An arginine on a protein surface sets a binder a double problem: its charged tip wants polar partners, while its hydrocarbon stem prefers nonpolar company. The helical site considered here, on the GpW protein from Rhodobacterales, mixes arginines and other charged residues with greasy ones, and a minibinder of 91 residues has to accommodate them all. Nothing here is measured in a lab: every structure and outcome is a computational prediction.

Target sequence: MSYTQTDVARLRSAIAKGASQVKVGEEQITFRSLAEMRSLLAEMEASVAGESAPSRQHYPQFMERP

Starting binder: HNPDDREMQRHIEVVEFIEELVQRALGSKKPRDLRLIDAEEDLESVIYLKASLRKRLRREKSRRNRRILRRMIRRANRWEREMRALIRRLQ

Here is the predicted structure of the unmutated complex.
Amino acid sequence: MSYTQTDVARLRSAIAKGASQVKVGEEQITFRSLAEMRSLLAEMEASVAGESAPSRQHYPQFMERP
Amino acid sequence: HNPDDREMQRHIEVVEFIEELVQRALGSKKPRDLRLIDAEEDLESVIYLKASLRKRLRREKSRRNRRILRRMIRRANRWEREMRALIRRLQ
Repeated sequence: MSYTQTDVARLRSAIAKGASQVKVGEEQITFRSLAEMRSLLAEMEASVAGESAPSRQHYPQFMERP
Repeated sequence: HNPDDREMQRHIEVVEFIEELVQRALGSKKPRDLRLIDAEEDLESVIYLKASLRKRLRREKSRRNRRILRRMIRRANRWEREMRALIRRLQ
């Protein structure tokens, strides 16, 4: 799935607002937990970074603390 | 399964998420224009978080929870100052 900076921004905003629902592309997605939203965000950020910048595999993921 | 406890836990999780965003923005190696976009989005998130925490604090009766909320608001105040300073440096 190809993601945009707009997709990333929407998901970041939804998480910060404590929402469980976000539009990704044309689809409305409802999440069951913040952990699910954070997991998708990490995937989106890695995808966008791989498309427009050198791979920096080590830094997007250190924000997770189970 | 107290709904107020779940709501407090969600606030705590959001605060932890925003802390990670702020720390990442402060140490970012991205090009300057992308760093600026991230910092401006983080500032918006922090401002929203502060408003949400203050709204919850006004109706919270538990002394323990009020203390937790005030601590989170103080952290958000610091993050707001840090993001505003970062934005000024990147502009």

The binder meets the site with its first two helices. Each variant is built on, and compared with, the best design so far, called the reference. Target residues are always labelled as such; all other residues, and all mutations, belong to the binder.

Q: S52, on helix 2, has no steady contact with the target. Does S52A cost us any predicted binding?

A: No cost; predicted binding holds. Alanine makes no steady contact either, so the hydroxyl seems unimportant. The reference is unchanged.

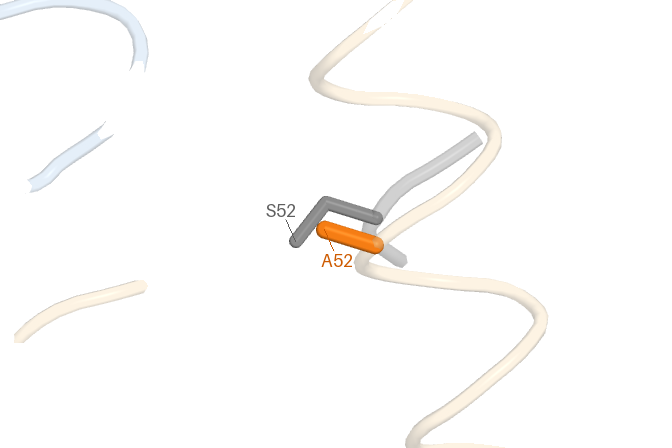
S52A, with no target residue near enough to draw; close-ups show old side chains in gray, new ones in orange and target residues in blue. Each close-up shows one of several predicted models, with close polar atoms joined by dashes; only those that persist from model to model count as bonds in the text.

Q: On helix 2, E41 and D42 form salt bridges with target R12, and Y48 rests against target K17. E7, on helix 1, has no steady contact. Does E7R/E41S/D42T/Y48D strengthen the modelled hold on the target?

A: Yes, predicted binding strengthens, and this becomes the reference. S41 and T42 hydrogen-bond to target R12, D48 hydrogen-bonds to target S13 while still lying against target K17, and R7 stays free. The pose shifts: S52 reaches target K17, while R10 loses its hydrogen bond to the target G18 backbone and D38 its salt bridge to target R12. Small polar groups may fit better than crowded acids, but no single mutation can take the credit.

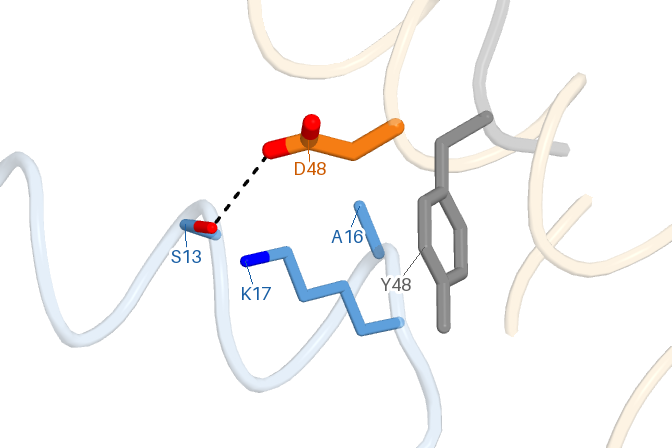
Y48D with target S13, A16 and K17.

Q: S45, on helix 2, only grazes target R12 and A16. Is complex formation predicted to be favoured or disfavoured by S45A?

A: Strongly favoured in the model, making this the new reference. A45 packs against target R12, and D38 regains its salt bridge to that arginine. A methyl group probably suits the arginine's stem better than a hydroxyl that must shed water, and alanine also favours a helix.

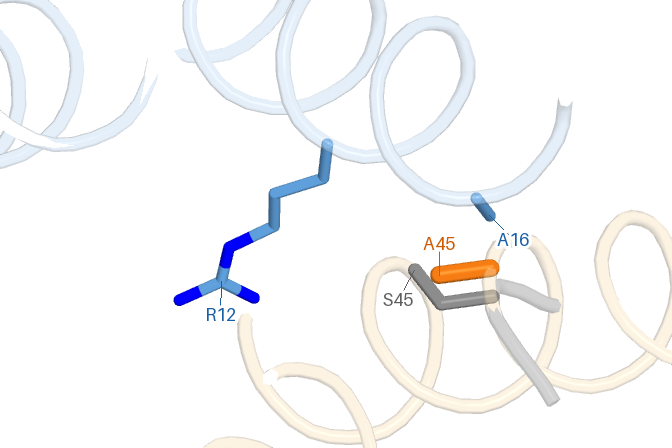
S45A with target R12 and A16.

Q: E13 brushes target L34, the binder's own L34 brushes target S52, and I37 packs against target Q5. Any predicted binding penalty from E13V/L34H/I37N?

A: Yes, a large predicted penalty. V13 now packs against target L34, but H34 has no steady contact and N37 hardly reaches target Q5. Losing the isoleucine's nonpolar surface may matter, though the contacts explain little of so large a drop. We keep the reference.

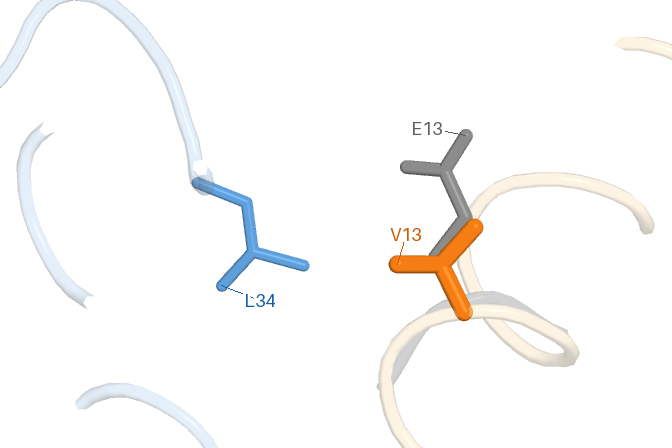
E13V with target L34.

Q: On helix 1, F17 sits against target I15, R38 and L41, and E20 forms a salt bridge with target R38. D48 engages target S13 and K17. Is the binder expected to bind better with F17E/E20D/D48N?

A: No, far worse: the model finds no reliable binding arrangement, and the variant is dropped. Putting a charge on a greasy patch is a likely cause, although shortening one acid and neutralizing another could contribute.

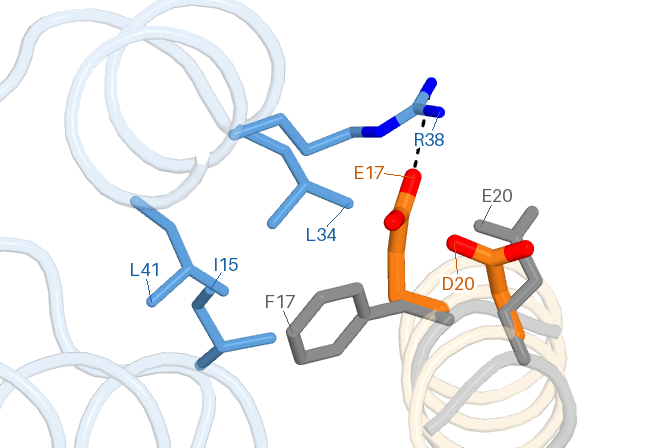
F17E/E20D with target I15, L34, R38 and L41.

Q: L21 packs against target R12. R24 lies near that same positive charge but forms a salt bridge with target E45, and D48 bonds to target S13. What is the predicted impact of L21F/R24G/D48S on binding strength?

A: Predicted strength falls sharply, with no dependable placement on the target. Phenylalanine may crowd the arginine, glycine can loosen a helix, and serine removes a charge near target K17. The reference stays.

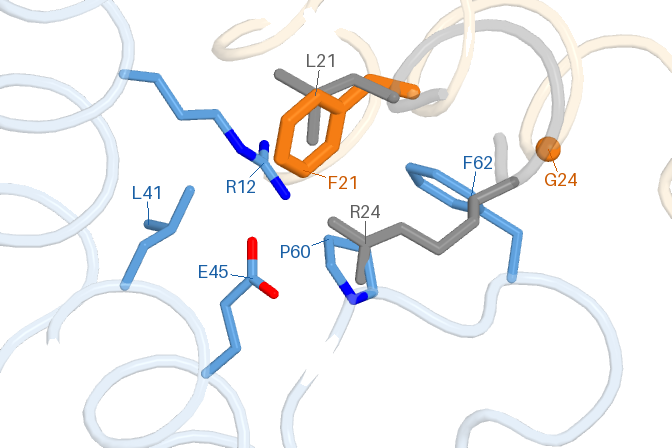
L21F/R24G with target R12, L41, E45, P60 and F62.

Q: I18 packs against target A16, which L49 just skims, and R24 pairs with target E45. Does I18A/R24G/L49T cost us anything in modelled binding?

A: Yes, much of the predicted binding is lost, and the docking becomes uncertain. The mutations plausibly strip nonpolar cover from target A16 while removing a salt bridge. None is carried forward.

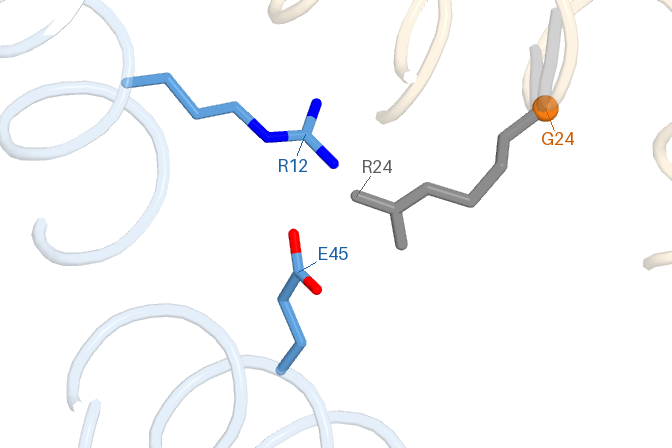
R24G with target R12 and E45, the variant laid onto the earlier design's pose.

Q: P3, at the start of helix 1, makes no lasting target contact. Does P3A strengthen the predicted hold?

A: No, predicted binding stays roughly where it was. A3 is equally uninvolved, and the reference keeps its proline.

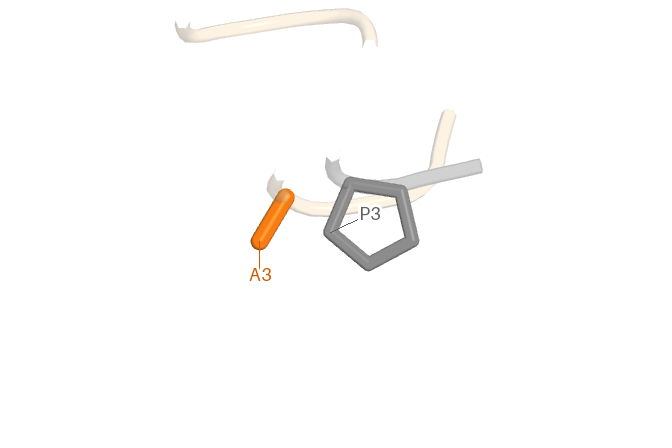
P3A, with no target residue near enough to draw.

Q: Since the pose shifted, S52 has rested against target K17. Does the model now favour or disfavour complex formation with S52A?

A: Neither; predicted formation is essentially unaffected. A52 makes the same contact, suggesting that either small side chain will do. Serine stays.

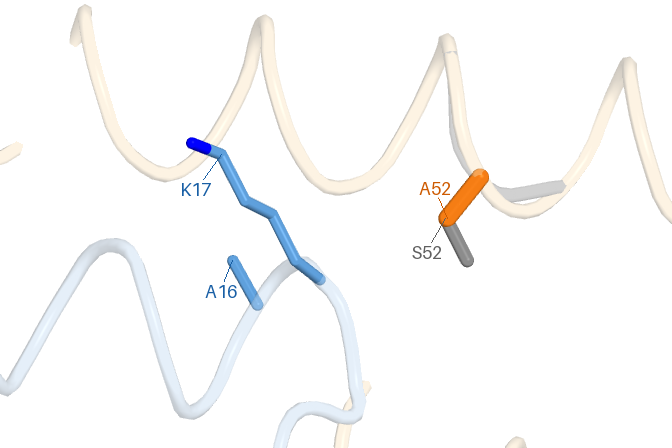
S52A with target A16 and K17, the old binder laid onto the new pose.

Q: E20 pairs with target R38, A45 packs against target R12, D48 engages target S13 and K17, and L49 skims target A16. Any modelled binding penalty from E20F/A45G/D48I/L49I?

A: Yes, a heavy predicted penalty, with no convincing complex. Both acids give way to nonpolar groups that cannot replace their polar bonds, and glycine deletes the methyl at 45. Any of these could be responsible, and the reference stands.

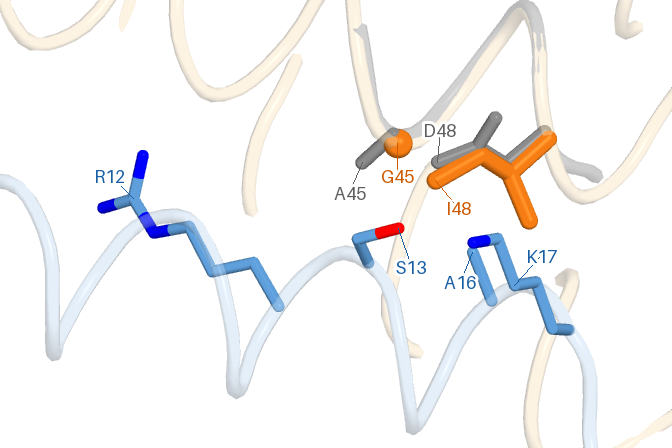
D48I/A45G with target R12, S13, A16 and K17, the variant laid onto the earlier design's pose.

Q: T42 hydrogen-bonds to target R12 and A45 packs against it, while E20 pairs with target R38 and L34 grazes target S52. Does the model expect better binding with E20D/L34F/T42P/A45E?

A: No, far worse; it cannot place the binder with confidence. Proline at 42 removes a hydroxyl and probably distorts helix 2. Glutamate at 45 might attract the arginine, yet could be too bulky for alanine's spot. We discard the set.

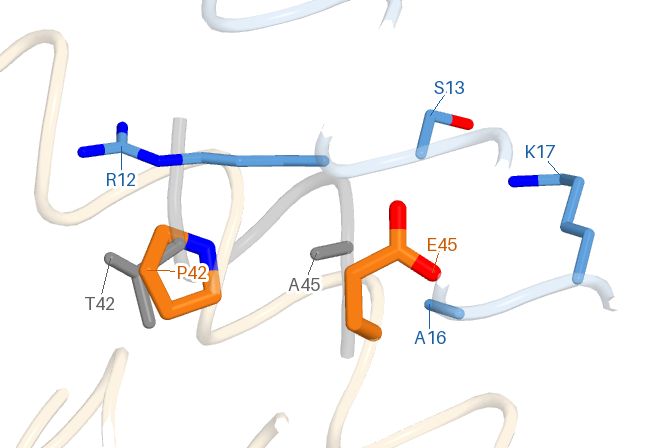
A45E/T42P with target R12, S13, A16 and K17.

Q: F17 covers target I15, R38 and L41, E20 and R24 pair with target R38 and E45 respectively, and A45 meets target R12. How does F17V/E20K/R24W/A45P affect predicted binding strength?

A: Predicted strength drops steeply, leaving no trustworthy pose. Likely reasons abound: valine covers less surface, lysine should repel target R38, tryptophan cannot form a salt bridge, and proline disrupts helices. The reference is retained.

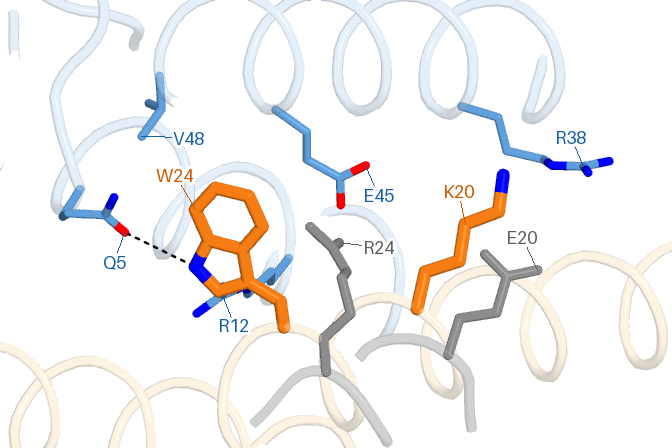
R24W/E20K with target Q5, R12, R38, E45 and V48.

Q: Along helix 2, L34 grazes target S52, I37 packs against target Q5, and D38 and A45 both engage target R12. Does L34S/I37P/D38L/A45N cost any predicted binding?

A: Yes, predicted binding is plainly weaker, so the variant is set aside. N45 both packs against and hydrogen-bonds to target R12, but L38 only brushes it, S41 loses its bond to it, and S34 and P37 make no steady contact. The new hydrogen bond apparently cannot repay those losses.

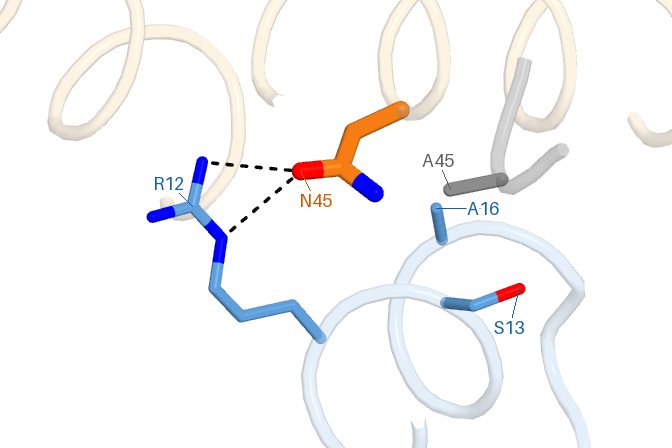
A45N with target R12, S13 and A16.

Q: E20 pairs with target R38, I37 leans on target Q5, and T42 and A45 contact target R12. Does E20S/I37V/T42V/A45G strengthen the modelled grip?

A: No, predicted binding gets much weaker, and no clear pose emerges. Valine resembles threonine in shape but cannot hydrogen-bond, and the other mutations all trim side chains that touch the target. The losses may add up; the reference remains.

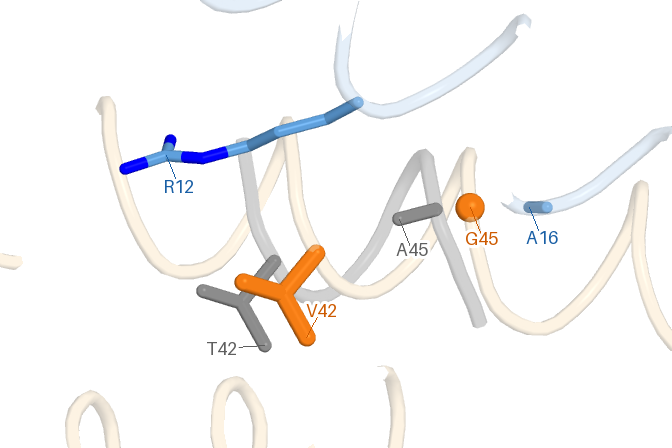
A45G/T42V with target R12 and A16.

Q: On helix 1, F17 covers target I15, R38 and L41, L21 meets target R12, and E20 and R24 pair with target R38 and E45. Is the predicted complex favoured or disfavoured by F17M/E20L/L21I/R24K?

A: Strongly disfavoured in the model, and not kept. Much looks intact: M17 packs against target I15, L34 and R38, I21 against target R12 and L41, and K24 still pairs with target E45. S41 even gains contact with target A9. However, L20 has no steady partner and T42 loses its bond to target R12. Those missing polar links, or the missing aromatic ring, may explain the drop.

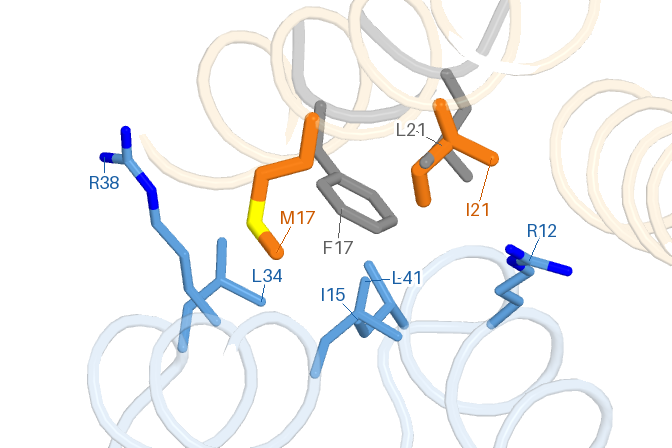
F17M/L21I with target R12, I15, L34, R38 and L41.

Q: Q23 on helix 1 and D33 on helix 2 have no steady target contact, and L34 only grazes target S52. Any predicted binding penalty from Q23R/D33R/L34P?

A: None; it's a predicted bonus, and this becomes the reference. None of the new residues touches the target steadily, so contacts do not explain the gain. Proline may suit the beginning of helix 2, or the added positive charge may help, but both are guesses.

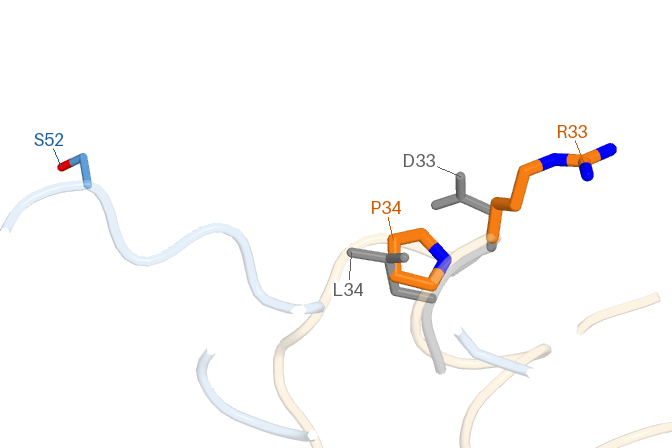
L34P/D33R with target S52.

Q: D48 hydrogen-bonds to target S13 and lies against target K17. Is the binder predicted to bind better with D48W?

A: No, far worse in the model, which no longer settles on a pose. This lone mutation shows that position 48 matters. Tryptophan probably fits poorly and forfeits both the carboxylate's hydrogen bond and its attraction to lysine. Tyrosine did sit here at the start, but in a different pose. D48 stays.

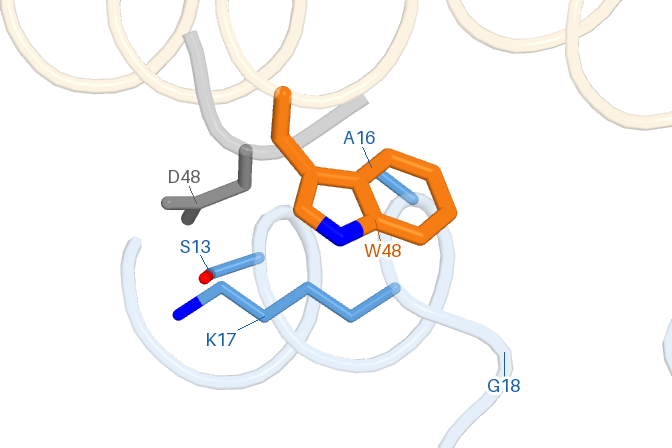
D48W with target S13, A16, K17 and G18.

Q: R24 pairs with target E45, E44 brushes target A9, D48 engages target S13 and K17, and R89, on helix 3, has no steady contact. What is the expected impact of R24G/E44D/D48E/R89A on binding strength?

A: Predicted strength clearly decreases, and the reference stands. G24, D44 and A89 make no steady contact, while S41 gains packing against target R12. E48 still meets target K17 but lacks the bond to target S13, hinting that length matters as well as charge. A pose survives, so R24G need not abolish docking, though its lost salt bridge may share the blame.

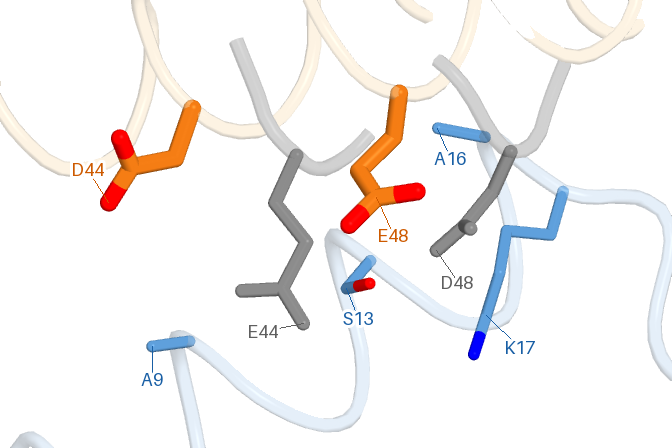
D48E/E44D with target A9, S13, A16 and K17.

Q: I47, on helix 2, has no lasting contact with the target. Does I47L cost us anything in predicted binding?

A: No cost; predicted binding holds. Leucine also stays out of the interface, and the reference keeps isoleucine.

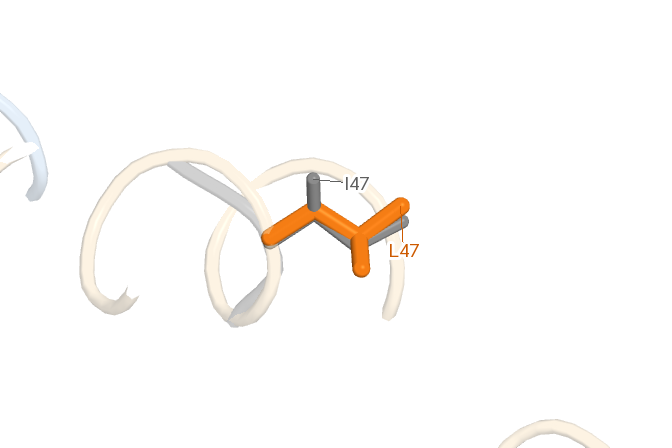
I47L, with no target residue near enough to draw.

The best design overall carries E7R/E41S/D42T/Y48D, S45A and Q23R/D33R/L34P. It is predicted to bind far better than the starting binder, with a confidently modelled interface.

Final binder: HNPDDRRMQRHIEVVEFIEELVRRALGSKKPRRPRLIDAESTLEAVIDLKASLRKRLRREKSRRNRRILRRMIRRANRWEREMRALIRRLQ

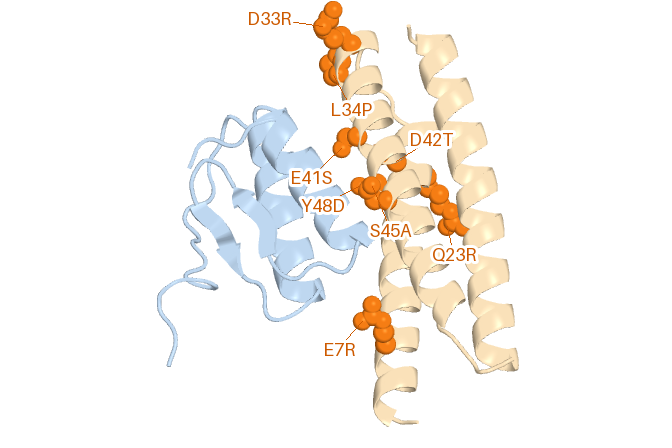
The final complex, with the target in pale blue, the binder in pale orange and side chains that differ from the start as orange spheres.

So what does this target want? Above all, the predictions favour surrounding target R12 with mixed chemistry: an acid at 38, small hydroxyl side chains at 41 and 42, and nonpolar packing from L21 and A45. Alanine over serine at 45 is the one gain traced to a single mutation. Further along helix 2, they favour a short acid at 48 for target S13 and K17, and near its beginning I37 packs against target Q5.

On helix 1, the favoured arrangement has aromatic F17 against target I15, R38 and L41, with nonpolar V14 and I18 covering target A16. E20 and R24 supply opposite charges for target R38 and E45. Support for these choices comes from modelled contacts and combined mutations, so their individual weight is uncertain.

The predictions argue against tryptophan at 48 and, less directly, against replacing the acids at 20 and 38, shrinking or charging F17, or putting glycine or proline into the contacting stretches of the helices. The conservative swaps at 3, 47 and 52 make little predicted difference.